Target, a thioredoxin-like fold domain-containing protein from Pogseptimavirus VspSw1: MKIYLFSSNGCYPCEKAQDVVSKILKENPLIDIIKVTRPDPLFASYGVVMVPTLLIDPGDKPGAALVGVSNITKVEVEGLLRDFGFLQ

Starting binder, a nanobody: QVQLVESGGGLVQAGGSLRLSCAASRSDVILLKVGWYRQAPGKQRELVADIWLDGSTNYADSVKGRFTIARDNAKNTAYLQMNSLKPEDTAVYYCNALVYTGLMLLLWGQGTQVTVSS

The site on the target took in the strand residues A64, A65, L66 and V67, the loop residues G47, V48, P62 and G63, and the helical residues S45, Y46, N71, E76 and D83. Every structure and binding outcome described here was computed, and none was measured. Numbering runs sequentially along each chain, without an antibody numbering scheme.

The starting nanobody met this site mainly through CDR3. The backbones of its M104 and L106 hydrogen-bonded to those of target V67 and A65, much as neighbouring strands pair in a sheet. M104 and L98 packed against target V67, L103 against N71 and E76, L106 against V48, and L107 against A64. From the framework, Y37 rested on target G47, W108 on Y46, L55, G63 and A64, and Q110 on P62. Each variant was built on the baseline, meaning the best design up to that point.

When M104L was introduced into CDR3, the predicted verdict was improved binding. Leucine kept methionine's backbone pairing with target V67 and its packing on that residue. A hydrogen bond from the binder backbone to target N71 was missing, although it returned in later models with L104. The contacts therefore did not explain the gain, but leucine is similarly hydrophobic and less flexible, and may have settled against valine more readily. M104L entered the baseline.

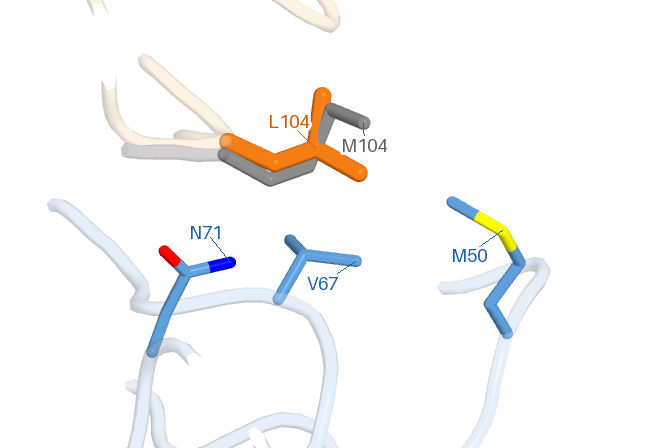
M104L beside target M50, V67 and N71, with the old side chain in gray, the new one in orange and target residues in blue. Throughout, dashed lines are the polar contacts of just the one model drawn; the discussion ignores those that don't recur across predictions.

The W52E variant, altered in CDR2, was predicted to bind the target better. Neither the large aromatic tryptophan nor the negatively charged glutamate held a steady contact with the target, so the interface offered no direct explanation. An effect on the nanobody's own surface or loops was possible. W52E was carried forward.

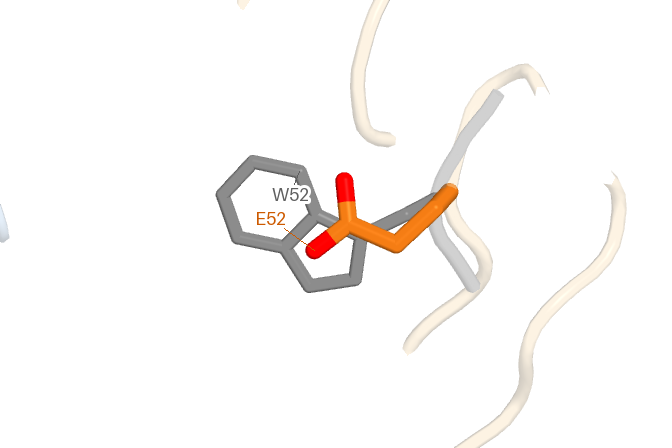
W52E, with no target residue near enough to be drawn.

The computed outcome of L104F was a strongly destabilized complex. Leucine had lain against target V67 while its backbone bonded to V67 and N71, whereas the phenylalanine variant could not be placed on the target with confidence. Both residues are hydrophobic, which suggested that the broad, rigid ring was the wrong size or shape here. The baseline kept L104.

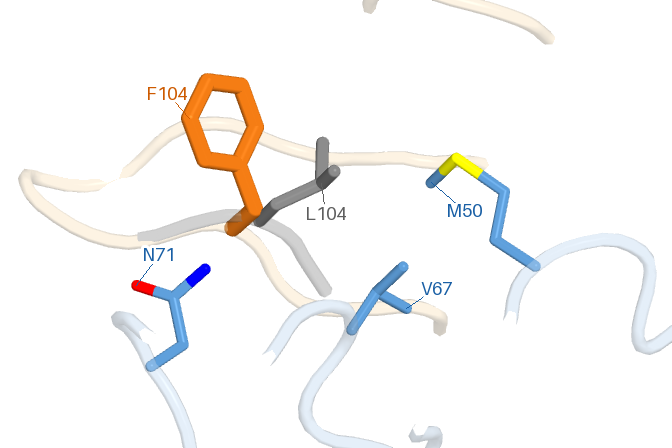
L104F alongside target M50, V67 and N71.

After L98K+L105F, both in CDR3, the binder showed a large loss in predicted affinity. L98 had packed on target V67 and L105 on target L66, and the variant had no reliable binding arrangement. Lysine brought a charge to a hydrophobic contact, while phenylalanine added bulk beside the paired backbones. Either could have been responsible, and neither was kept.

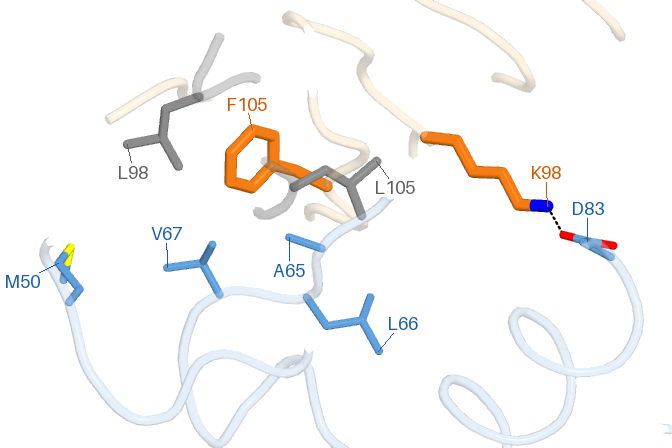
L98K+L105F with target M50, A65, L66, V67 and D83.

With K33R+L105R, in CDR1 and CDR3 respectively, binding was predicted to be severely impaired. K33 had made no lasting contact with the target, while L105 had rested on target L66. The variant's position on the target was uncertain. Exchanging lysine for arginine preserves charge, but exchanging leucine for arginine puts a charge where two hydrocarbon side chains had met, making L105R the likelier cause. The pair was discarded.

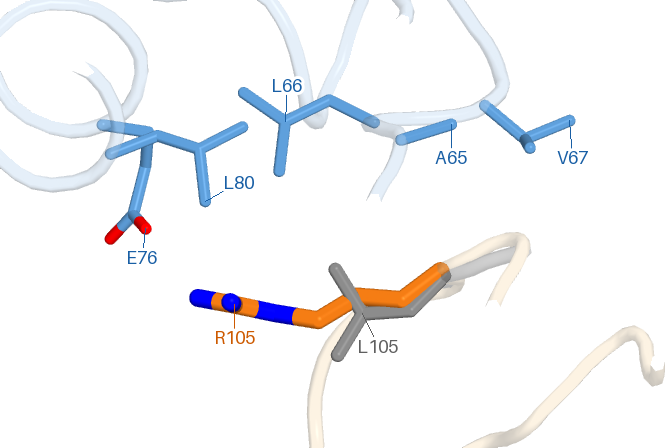
L105R among target A65, L66, V67, E76 and L80.

For N96S+L103V, both in CDR3, the models pointed to better binding. N96 had only grazed target Y46 and G47, and the smaller serine had no steady contact. Valine at 103 retained leucine's packing on target N71 and E76 and also touched L66. The shorter, branched side chain may have nestled closer to the target strand, but the two replacements were not tested apart, so neither could be credited alone. Both joined the baseline.

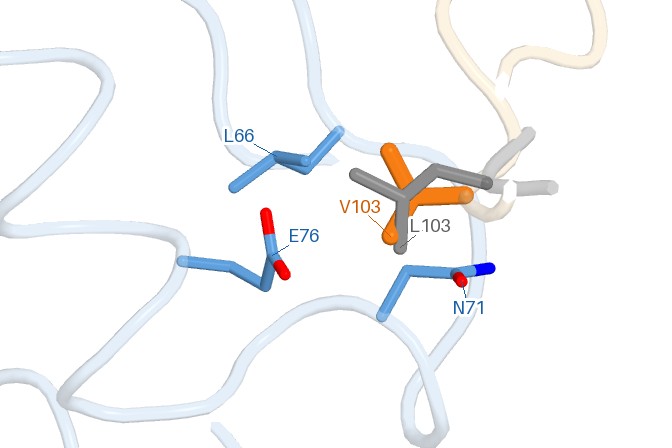
L103V next to target L66, N71 and E76.

K33R on its own left the predicted stability of the complex about unchanged. Where lysine had made no steady contact, arginine brushed target G47 and V49, apparently too lightly to matter. This supported the inference that L105R had caused the trouble in the earlier pair, although the baseline had changed in between. K33 stayed.

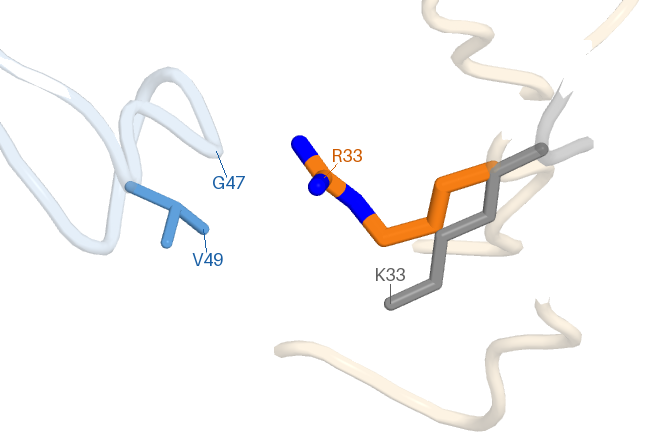
K33R near target G47 and V49.

After L104Q, expected affinity fell far below the baseline. Glutamine preserved the backbone pairing with target V67 but lost both the packing on V67 and the hydrogen bond to N71. It is close to leucine in size but ends in a polar amide, a poor partner for valine. Backbone pairing alone seemed insufficient, and the replacement was rejected.

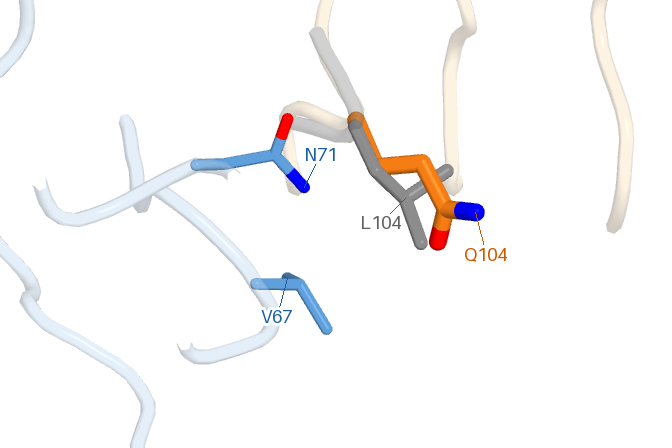
L104Q with target V67 and N71.

When Y100D was introduced into CDR3, the prediction was little change in binding. Neither tyrosine nor aspartate touched the target consistently. Elsewhere, binder V103 lost its packing on target E76, and L104 its hydrogen bond to N71. Since the outcome held, those contacts may have been less important than the ones along the target strand. The baseline retained Y100.

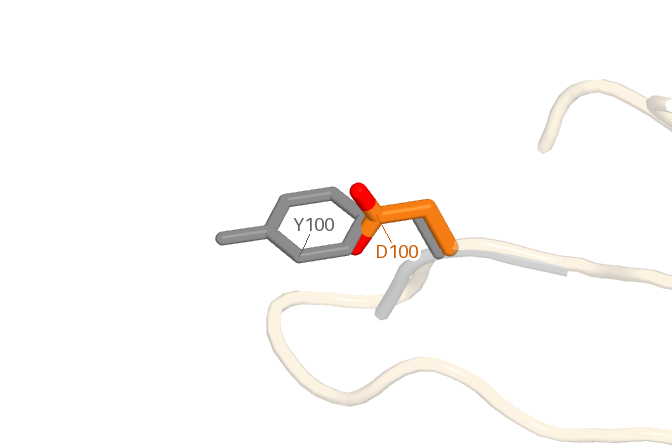
Y100D, with no target residue within drawing range.

The L98I+L107Q variant, with both replacements in CDR3, was predicted to bind far worse. By this stage L98 made only glancing contact with target V67, while L107 packed on target A64. No dependable model of the complex emerged. Isoleucine kept the hydrophobic character of 98, whereas glutamine set a polar group against alanine's methyl. That made L107Q the more plausible culprit, though it was not isolated. Neither replacement was adopted.

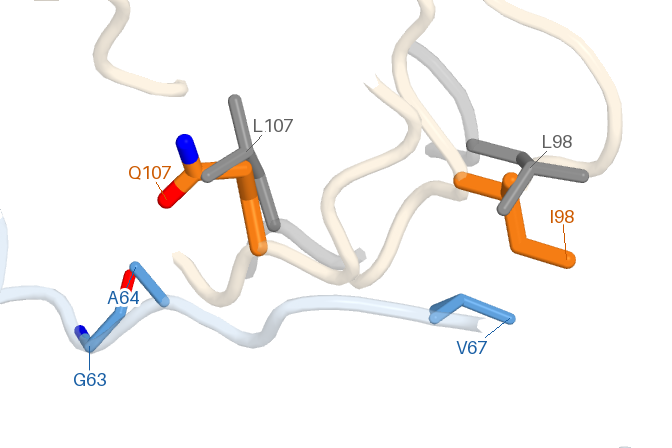
L98I+L107Q with target G63, A64 and V67.

The outcome of T101A, in CDR3, was a complex of about the same computed stability. Threonine had no regular contact with the target, and neither did alanine. Removing the hydroxyl and shortening the side chain appeared to matter little at a position outside the interface. T101 remained in the baseline.

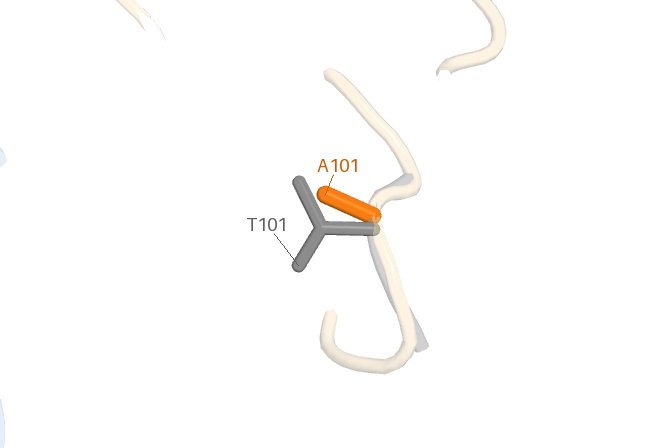
T101A, with no target residue close enough to show.

After L104S, the binder suffered a steep drop in predicted affinity. Like glutamine, serine kept the backbone pairing with target V67 while losing the packing on it and the bond to N71. Binder L106 gained packing on target A65, which evidently did not compensate. Taken together, the variants at 104 suggested a need for a medium-sized, nonaromatic hydrophobic side chain. L104 was retained.

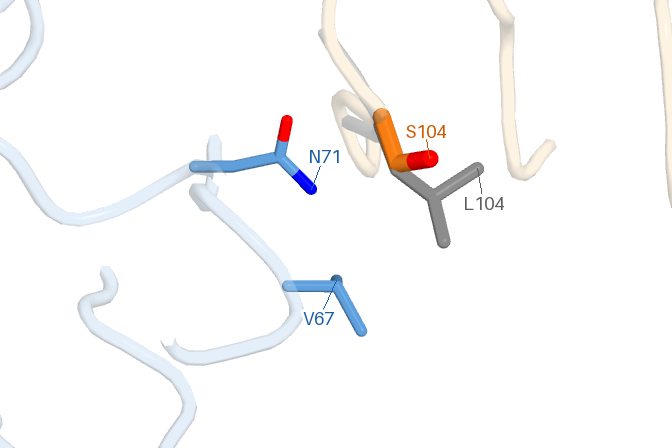
L104S beside target V67 and N71.

With L106I in CDR3, the modelled verdict was much weaker binding. In the baseline, L106 engaged the target through backbone pairing with A65. Isoleucine kept that pairing and added packing on target A65 and V67, but neighbouring binder L107 lost its contact with A64. Isoleucine branches closer to the backbone than leucine does, and may have nudged the segment out of place. Extra contact did not mean a better prediction, and the variant was set aside.

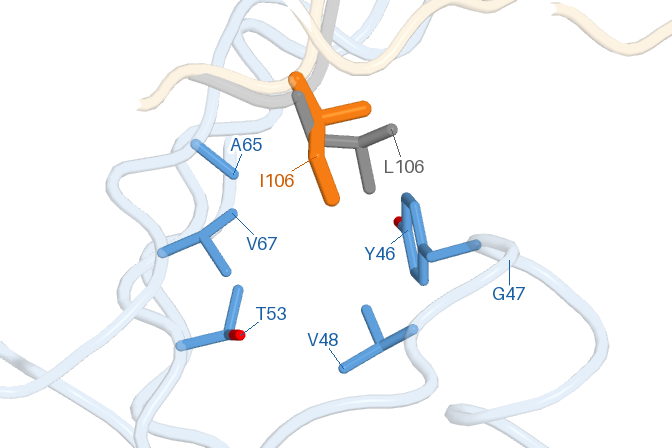
L106I amid target Y46, G47, V48, T53, A65 and V67.

The L106P variant was expected to bind far worse than the baseline. Leucine's backbone had hydrogen-bonded to target A65, and with proline there was no trustworthy placement of the binder. Proline lacks the backbone amide hydrogen and restricts the shape of the chain, so it probably disrupted the strand-like pairing. The baseline kept L106.

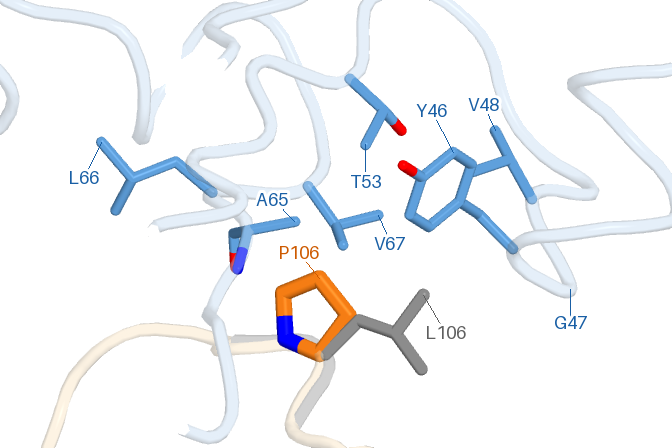
L106P laid onto the earlier design's pose, with target Y46, G47, V48, T53, A65, L66 and V67.

The predicted outcome of L105W+L106F was a heavily destabilized complex. The original leucines had supplied packing on target L66 and backbone pairing with A65, and the variant could not be modelled confidently on the target. Adjacent aromatic rings may have been too bulky to let the backbones approach, although their separate effects were unknown. The pair was not carried forward.

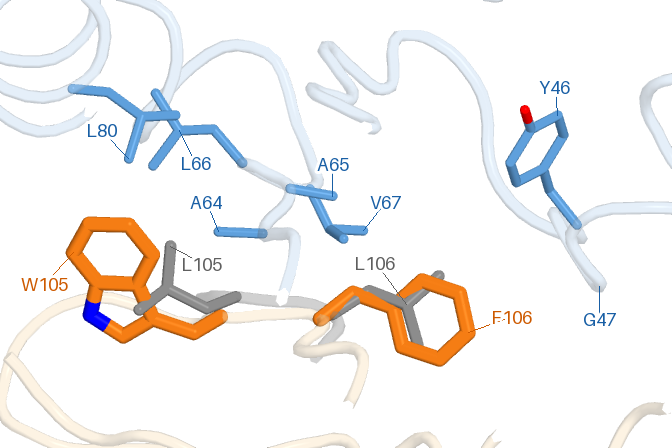
L105W+L106F with target Y46, G47, A64, A65, L66, V67 and L80.

After L105P+L106Y, computed affinity was far lower than the baseline's. The leucines' contacts with target L66 and A65 gave way to an uncertain binding arrangement. Proline could have distorted the paired segment, and tyrosine could have crowded it with a large ring, but the effects could not be separated. Both leucines stayed.

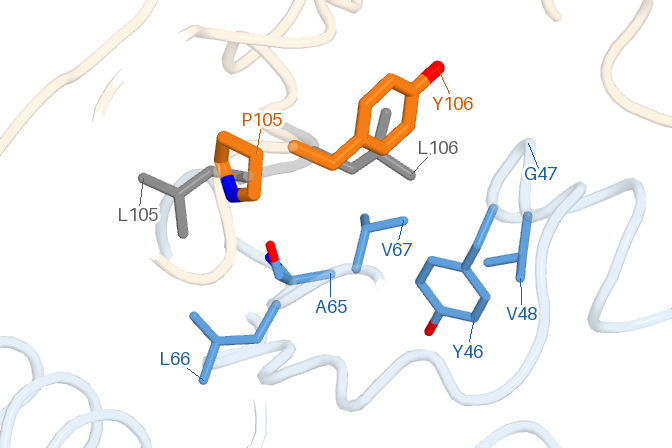
L105P+L106Y laid onto the earlier design's pose, with target Y46, G47, V48, A65, L66 and V67.

The best design overall carried W52E+N96S+L103V+M104L: QVQLVESGGGLVQAGGSLRLSCAASRSDVILLKVGWYRQAPGKQRELVADIELDGSTNYADSVKGRFTIARDNAKNTAYLQMNSLKPEDTAVYYCSALVYTGVLLLLWGQGTQVTVSS

It was predicted to bind far better than the starting nanobody, with moderate confidence in the modelled interface. Its CDR3 residues 103 to 107 ran along the target strand. In the framework, W108 packed on target Y46 and hydrogen-bonded to its backbone, and Q1 hydrogen-bonded to target D83.

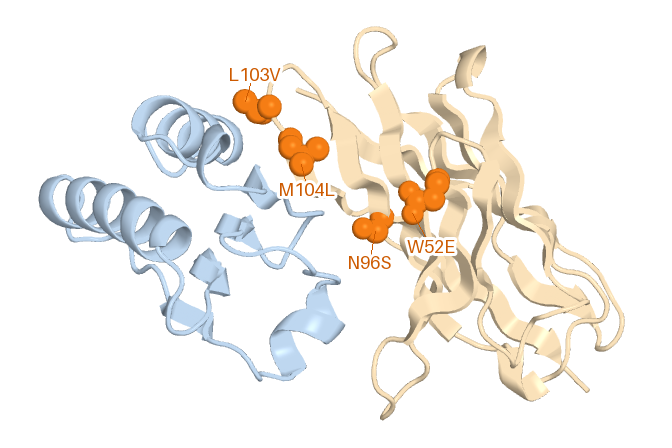
The whole final complex, with the target in pale blue, the binder in pale orange and the side chains that differ from the start as orange spheres.

For this target, the predictions favor a binder that pairs its backbone with A65 and V67 and covers the surrounding strand with medium-sized aliphatic side chains. On the binder, they favor leucine at 104 against target V67, at 105 against L66, at 106 opposite A65, and at 107 against A64, though 105 and 107 were only changed alongside other positions. Valine at 103, adopted together with serine at 96, suits the contact with target L66, N71 and E76, and W108, which was never varied, covers Y46. Positions 33, 100 and 101 tolerated the replacements tried, and glutamate was favored at 52 despite making no steady contact. The predictions argue against aromatic bulk or proline within 104 to 106, polar or charged side chains at the hydrophobic strand contacts, and even the subtle move from leucine to isoleucine at 106.